Nanobody replacements against a pentapeptide repeat protein, variant by variant

The target is a pentapeptide repeat protein from Oscillatoriales, possibly one domain of it.

Target sequence: MKANGSKKSFFINLKGADLTNANLAGINLGKADLEHAIFEGANLQDADFSQVRNLRVSQIKQAVNWQSARYHQSLQQELGIANY

Starting nanobody, numbered sequentially along the chain: QVQLVESGGGSVQAGGSLRLSCAASGKTLHSYRVGWFRQAPGKEREGVAALLPALGSTYYADSVKGRFTVSLDNAKNTVYLQMNSLKPEDTALYYCAARRNSALLTIDEDEYDYWGQGTQVTVSA

Modelled complex:
Amino acid sequence: MKANGSKKSFFINLKGADLTNANLAGINLGKADLEHAIFEGANLQDADFSQVRNLRVSQIKQAVNWQSARYHQSLQQELGIANY
Amino acid sequence: QVQLVESGGGSVQAGGSLRLSCAASGKTLHSYRVGWFRQAPGKEREGVAALLPALGSTYYADSVKGRFTVSLDNAKNTVYLQMNSLKPEDTALYYCAARRNSALLTIDEDEYDYWGQGTQVTVSA
């Protein structure tokens, strides 16, 4: 770890975020909190949501291409998609 | 993997403007965090700006805030750094860098995997 005042890092707060129609193809959001985030029309092609928190089926199914994204195992079961 | 090539560097008088380009091949930068870094002679490399294109988030170092703007042209898969009101202390070799796996907005160079070779910017008094 480098101790330097010019090395600033911020986790993006996506709780409640309006991602309507956003192009999220291929994105990896890490452990972001997606509670109440709006995904209507968002493109989730090949996105990686396997580590995100508080993401629900109702949010995912409002998006397009959501079947190709990666999800936490319990969420995959709720969505009825194949495990990896 | 992604390959990055910077261009647009050159010499300009103080107060002038330059636009740097970072063209990517291999993968689209839309789902990447892209950072701009610079290294002046005899100094450590420092972060200048960061962009998360898919999330519309940007961060700028205090030394350039209000003067520099980072943006992405998806059609050209190219990130730009628009540099206005340039000062002699902006003289440096400028690099673009990228990393896919992040909801993290950062100018910490250790959080970037792919790097260009740099483009020189020289600002004369």

Every structure and binding outcome below was computed, not measured, so whether any of these designs really binds is unknown.

1. The first variant carried p.Asn101Gln in CDR3. In the starting design, Asn101 made only slight contact with the target's Asn28. If I had to sum up p.Asn101Gln in a word, it'd be better, as a prediction, and it became part of the parent sequence. Gln101 packed against the target's Ile27 and formed a backbone-to-backbone hydrogen bond with Asn28. In exchange, the binder's Ala54 lost its packing on Ile27 and Ser102 its own backbone pairing with Asn28. Gln keeps the amide of Asn on a longer side chain, which probably helped it reach Ile27.

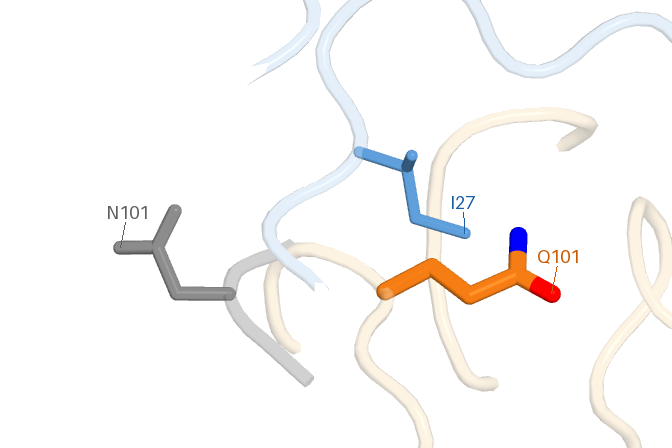
p.Asn101Gln beside the target's Ile27, with the old side chain in gray, the new one in orange and the target residue in blue. In every panel, a dashed line is a polar contact in that particular model; a bond that most other predictions lack is treated as absent in the text.

2. Next came p.Tyr59Asn/p.Ser102Thr. Tyr59, in CDR2, packed on the target's Lys8 and Phe10, while Ser102, in CDR3, lightly touched Asn28 and Leu29. Provided both replacements were present, the binder's hold on the target was predicted to loosen, so neither was kept. Asn59 still packed on Phe10, and its side chain hydrogen-bonded to the backbone of Lys8, but the binder's Thr106 lost its own hydrogen bond to that backbone. The binder's Asp62 gained a salt bridge with Lys8, though Lys65 brought a like charge close to it. A likely reason is that Asn, small and polar, covers less of Phe10 than an aromatic ring does.

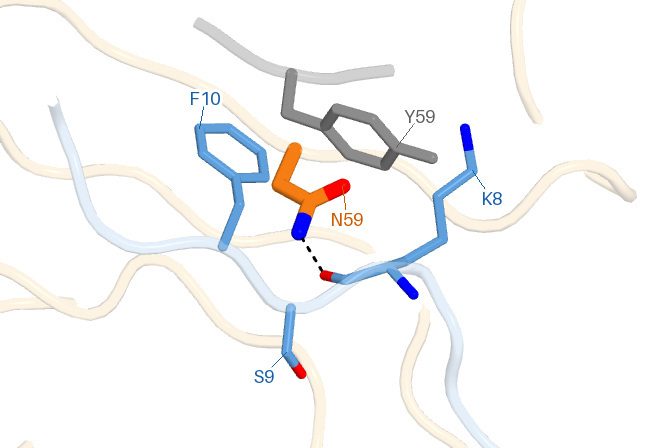
p.Tyr59Asn with the target's Lys8, Ser9 and Phe10.

3. This variant joined p.Leu55Phe in CDR2 with p.Leu105Met in CDR3. Leu55 packed on the target's Ile27. Leu105 packed on Phe10 and Ile12 and shared a backbone-to-backbone hydrogen bond with Phe10. The p.Leu55Phe/p.Leu105Met variant bound the target better, probably, by the model's reckoning, and both replacements entered the parent sequence. Phe55 now packed on Ile12, Leu14, Leu19, Leu24, Ile27 and Leu29. Met105 kept the backbone pairing and the packing on Phe10 but lost Ile12. Hydrogen bonds from Ser31 and Gln101 also disappeared. The larger hydrophobic ring at 55 suits a greasy patch, though the two replacements were never separated.

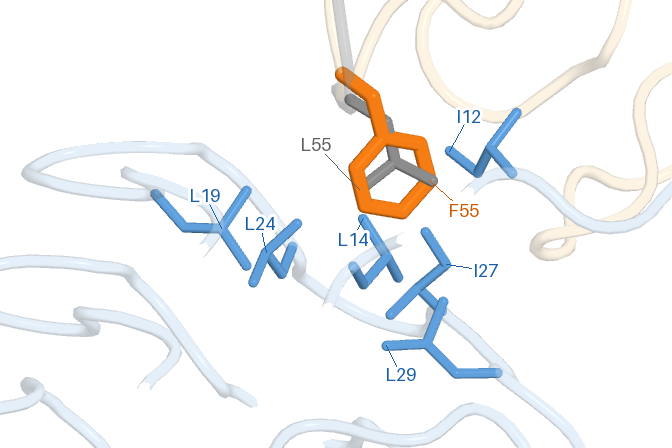
p.Leu55Phe among the target's Ile12, Leu14, Leu19, Leu24, Ile27 and Leu29.

4. Here p.Leu52Asp was paired with p.Asp108Gly. Leu52, in CDR2, packed on the target's Ile12, and Asp108, in CDR3, lay against Lys7. Summed up in a word, the predicted result was worse, and by a large margin; the parent sequence stayed as it was. The model gave no placement reliable enough to read new contacts from. One plausible reading is that a charge at 52 is a poor match for Ile12, while Gly at 108 removes a negative charge beside a lysine. The two effects can't be told apart.

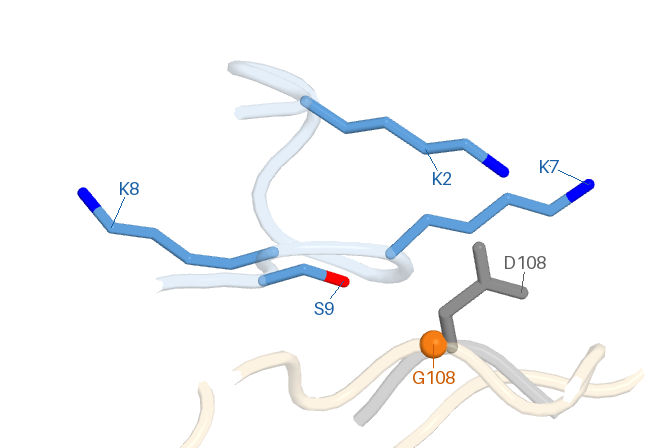
p.Asp108Gly, laid onto the earlier design's position, with the target's Lys2, Lys7, Lys8 and Ser9.

5. p.Ser102Thr was then tried alone. Ser102 sat in CDR3, in light contact with the target's Asn28 and Leu29. Provided Thr102 was present, the binder's hold on the target was expected to stay about the same, and the replacement wasn't adopted. Thr102 packed on Asn28 more firmly than Ser had. Thr adds only a methyl group to Ser, so a small effect is unsurprising.

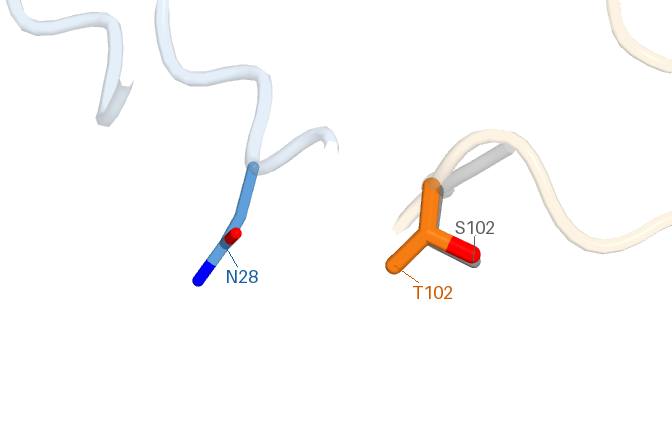
p.Ser102Thr next to the target's Asn28.

6. Two more CDR3 positions changed in p.Gln101Leu/p.Asp110Asn. Gln101 packed on the target's Ile27, and Asp110 had no steady contact with the target. This variant bound the target worse, probably, according to the model, and was dropped. Leu101 still packed on Ile27, and Asn110 only grazed Lys7, while the binder's Phe55 lost its packing on Leu24. These contacts don't clearly explain the drop, nor do they show which replacement caused it.

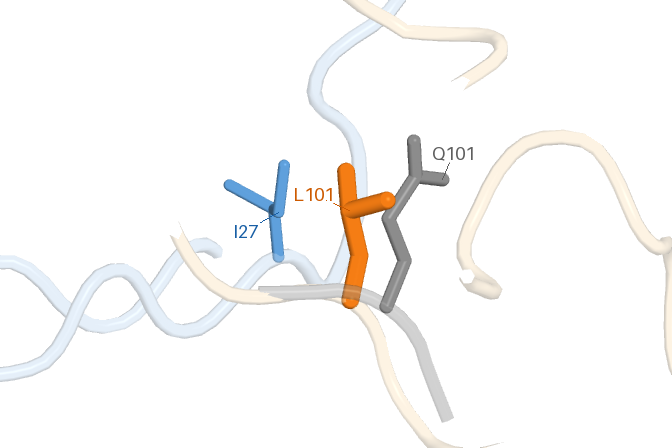
p.Gln101Leu facing the target's Ile27.

7. Position 102 came up again, this time as p.Ser102Tyr alone. Ser102 still had only its light contact with the target's Asn28 and Leu29. In a word, the prediction was worse, and far worse at that, so Ser102 stayed. Tyr102 touched the same two residues just as lightly, and the binder's Leu104 picked up packing on Ser9. The contacts don't account for so large a loss; the bulk of Tyr may simply be hard to fit there.

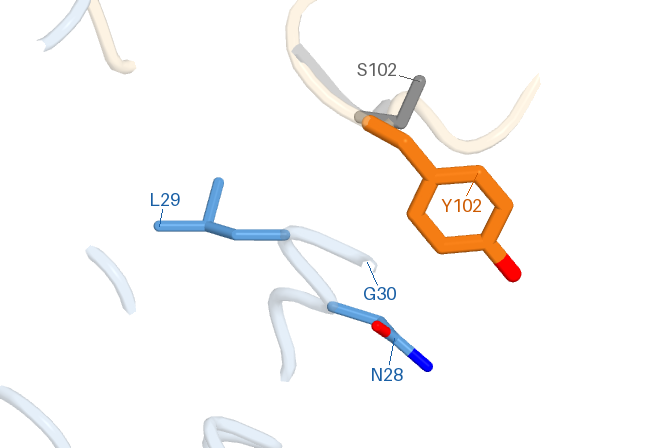
p.Ser102Tyr near the target's Asn28, Leu29 and Gly30.

8. p.Phe55Tyr/p.Ser102Gln followed. Phe55 packed on six hydrophobic target residues (Ile12, Leu14, Leu19, Leu24, Ile27 and Leu29), and Ser102 touched Asn28 and Leu29 slightly. Provided this pair was present, the binder's hold was predicted to loosen a great deal, and the parent sequence was unchanged. Tyr55 packed on only Leu14 and Leu19. Gln102 gained packing on Ile27 and a backbone-to-backbone hydrogen bond with Asn28, and the binder's Ser31, Ala103 and Leu104 gained packing on Gly26, Leu29 and Ser9. Tyr's polar hydroxyl may be unwelcome in the greasy patch, but Gln102 could share the blame.

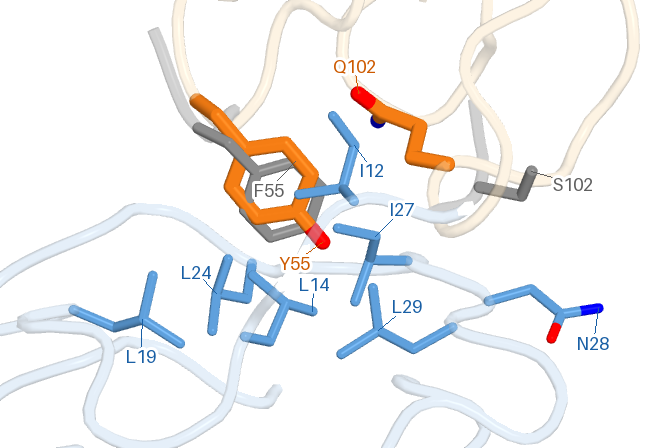
p.Phe55Tyr and p.Ser102Gln with the target's Ile12, Leu14, Leu19, Leu24, Ile27, Asn28 and Leu29.

9. In p.Phe55Leu/p.Ser102Ile, the same two positions changed, starting from the same contacts: Phe55 on its six hydrophobic neighbors and Ser102 lightly on Asn28 and Leu29. The variant bound the target worse, probably, in the model's view, and wasn't carried forward. Leu55 packed on Ile27 alone. Ile102 packed on Ile27 and Leu29 and paired with Asn28 through its backbone, while Gln101 gained packing on Asn28 and Gly30, and Leu104 on Ser9. The smaller Leu probably covers less of the patch, and the gains elsewhere didn't make up for it.

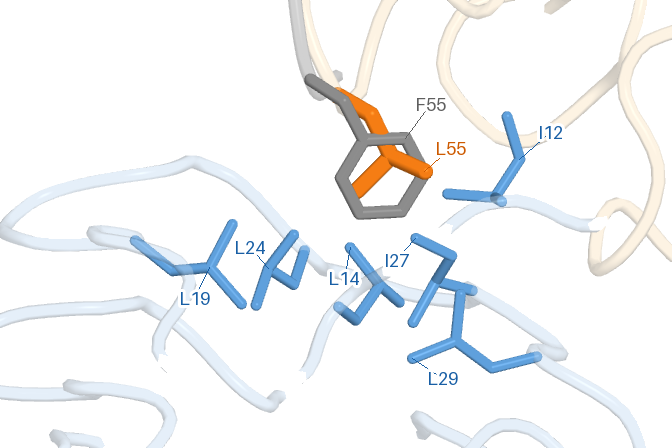
p.Phe55Leu with the target's Ile12, Leu14, Leu19, Leu24, Ile27 and Leu29.

10. p.Tyr59Glu was a single replacement in CDR2, where Tyr59 packed on the target's Lys8 and Phe10. If I had to sum it up in a word, it'd be neutral, by prediction, and Tyr59 was retained. Glu59 kept both packing contacts and added a salt bridge with Lys8. The binder's Tyr60 gained a hydrogen bond to Lys8 through its backbone, and Asp62 a salt bridge with it, while Lys65 brought a like charge nearby. The attraction between Glu and Lys may roughly offset the loss of the aromatic ring.

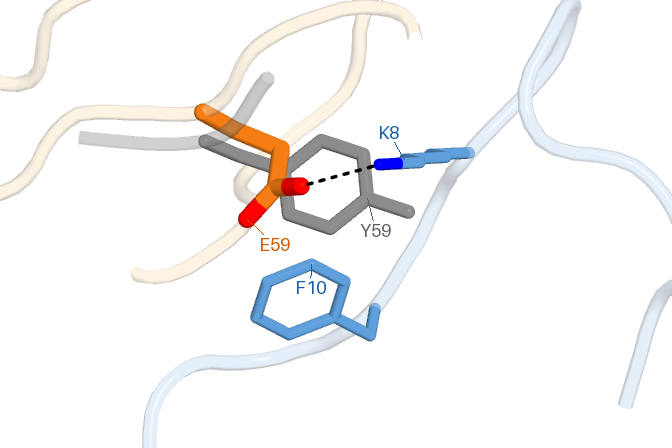
p.Tyr59Glu with the target's Lys8 and Phe10.

11. p.Leu104Ser/p.Asp108Trp altered two CDR3 residues. Leu104 packed on the target's Phe10 and Phe11, and Asp108 on Lys7. Provided both were present, the predicted hold on the target loosened severely, and both were discarded. No reliable placement emerged, so there are no new contacts to describe. Ser is a small, polar substitute for a side chain that lay against two aromatic rings, and Trp gives up the negative charge near Lys7; either could have contributed.

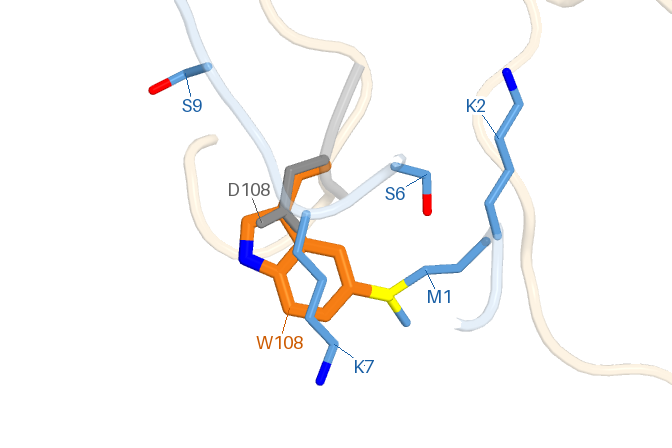
p.Asp108Trp with the target's Met1, Lys2, Ser6, Lys7 and Ser9.

12. p.Phe55Val/p.Asp108Thr replaced Phe55, with its six hydrophobic neighbors, and Asp108, which packed on the target's Lys7. This variant bound the target much worse, probably, as modelled, and the parent sequence stood. Val55 packed only on Ile12. Thr108 hydrogen-bonded to Ser9, Ala103 gained packing on Leu29, and Ile107 lost its packing on Ser6. Val is probably too small to cover the patch, though the lost charge at 108 may matter too.

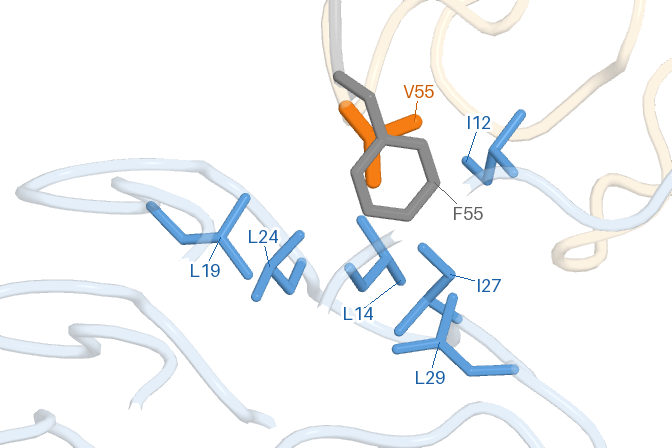
p.Phe55Val with the target's Ile12, Leu14, Leu19, Leu24, Ile27 and Leu29.

13. p.Phe55Ile/p.Tyr59Ala changed two CDR2 residues: Phe55, on the same hydrophobic patch, and Tyr59, on the target's Lys8 and Phe10. In a word, worse, the model predicted, and neither was kept. Ile55 packed on Ile12 alone, and Ala59 on Phe10 alone. The binder's Ser57 gained packing on Ile12, Ala103 on Leu29, and Asp62 a salt bridge with Lys8, while Ile107 lost Ser6. Both new side chains are smaller, so reduced hydrophobic cover is the likely reason, with the shares unknown.

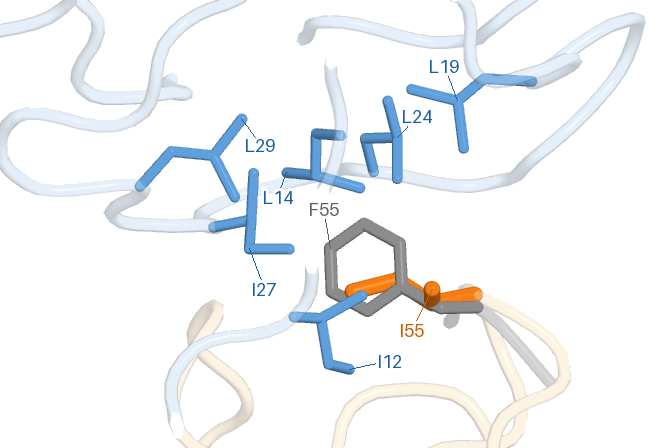
p.Phe55Ile with the target's Ile12, Leu14, Leu19, Leu24, Ile27 and Leu29.

14. p.Arg99Lys was tested alone. Arg99, in CDR3, had no steady contact with the target. Provided Lys99 was present, the binder's hold was predicted to stay about the same, and the parent sequence kept Arg99. Lys99 made no steady contact either. The positive charge is preserved, and nothing on the target lies close enough to notice the change.

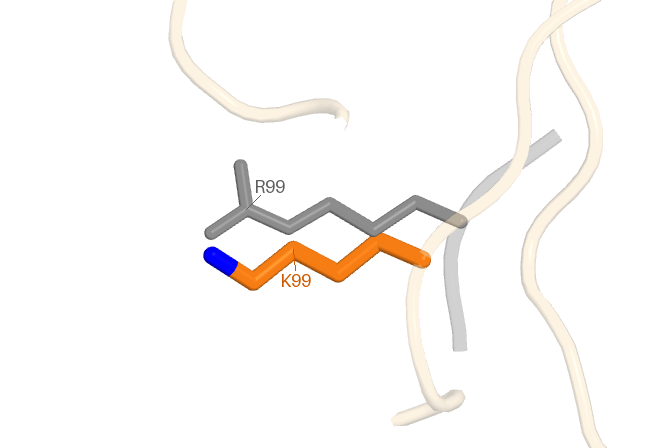
p.Arg99Lys, with no target residue close enough to be drawn.

15. p.Phe55Asp/p.Arg100Asn paired the CDR2 residue on the hydrophobic patch with Arg100 in CDR3, whose side chain had hydrogen-bonded to the backbone of the target's Gly26. The variant bound the target far worse, probably, on the model's evidence, and was rejected. No dependable placement was available to show new contacts. A negative charge facing so many hydrophobic side chains is a likely contributor, but the role of Asn100 can't be separated from it.

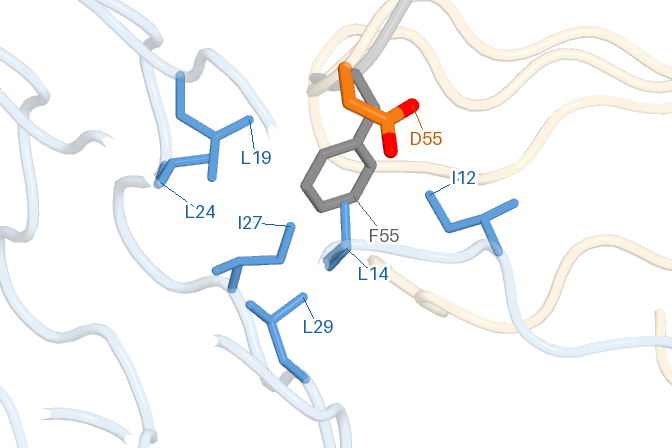
p.Phe55Asp, laid onto the earlier design's position, with the target's Ile12, Leu14, Leu19, Leu24, Ile27 and Leu29.

16. p.Gln101Phe/p.Ala103Met put larger side chains into CDR3. Gln101 packed on the target's Ile27, and Ala103 formed a backbone-to-backbone hydrogen bond with Ile12. Summed up in a word, the computed result was worse, by a wide margin, and both were dropped. Yet contacts increased: Phe101 packed on Ile27 and Leu29, Met103 on Phe11, Ile12, Leu14, Leu29 and Ala32 with its backbone pairing intact, and Leu104 on Ser9. The contacts therefore don't explain the loss; the added bulk may carry a cost they don't show.

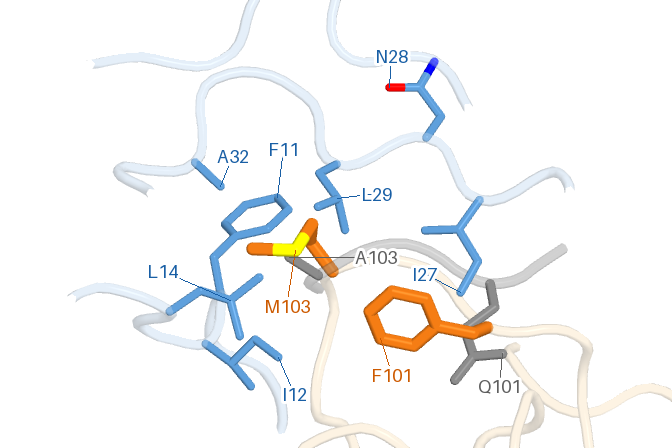
p.Gln101Phe and p.Ala103Met with the target's Phe11, Ile12, Leu14, Ile27, Asn28, Leu29 and Ala32.

17. The last variant was p.His30Thr/p.Arg99Lys. His30, in CDR1, packed on the target's Asn23, and Arg99 still had no steady contact. Provided both were present, the binder's hold on the target was predicted to tighten, and both entered the sequence. Thr30 hydrogen-bonded to Asn23, while Lys99 again touched nothing steadily. Since p.Arg99Lys alone had been neutral in the same parent sequence, the gain points to p.His30Thr, perhaps because a small hydroxyl side chain suits polar Asn23.

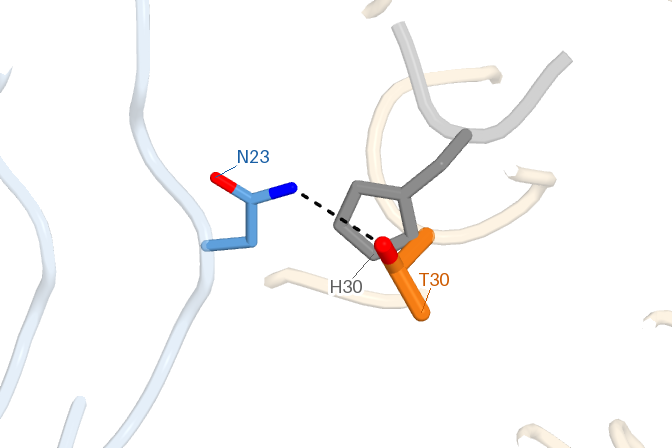
p.His30Thr beside the target's Asn23.

The best design overall was this last one, combining p.His30Thr, p.Leu55Phe, p.Arg99Lys, p.Asn101Gln and p.Leu105Met. It was predicted to bind far better than the starting nanobody, with moderate confidence in its modelled interface.

Final sequence: QVQLVESGGGSVQAGGSLRLSCAASGKTLTSYRVGWFRQAPGKEREGVAALLPAFGSTYYADSVKGRFTVSLDNAKNTVYLQMNSLKPEDTALYYCAAKRQSALMTIDEDEYDYWGQGTQVTVSA

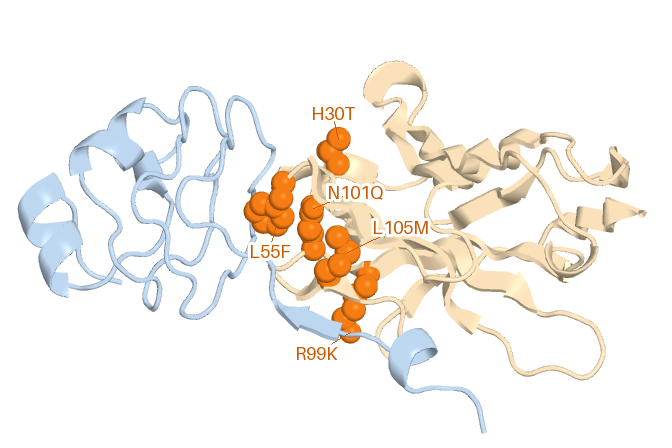
The whole final complex, with the target in pale blue, the binder in pale orange and the side chains that differ from the start as orange spheres.

What this target wants, as far as the predictions go, is a large, purely hydrophobic side chain at binder position 55, set against Ile12, Leu14, Leu19, Leu24, Ile27 and Leu29. Phe was favored there over Leu, Ile, Val, Tyr and Asp, although every one of those comparisons included a second replacement. Leu52 on Ile12 and Leu104 on Phe10 and Phe11 look worth keeping hydrophobic, on the evidence of one paired variant each. Position 105 accepted Met alongside Phe55.

At 59, Tyr and Glu were predicted to be equivalent next to Lys8 and Phe10, while the variants with Asn or Ala did worse in company. Asp108, near Lys7, is best left alone: Gly, Trp and Thr all appeared in much weaker variants, though never by themselves. Gln suits 101, and Thr suits 30, opposite Asn23. Position 102 tolerated Thr but not Tyr, so the predictions favor keeping it small. They also advise against adding bulk at 101 and 103 together, even when it brings more contacts.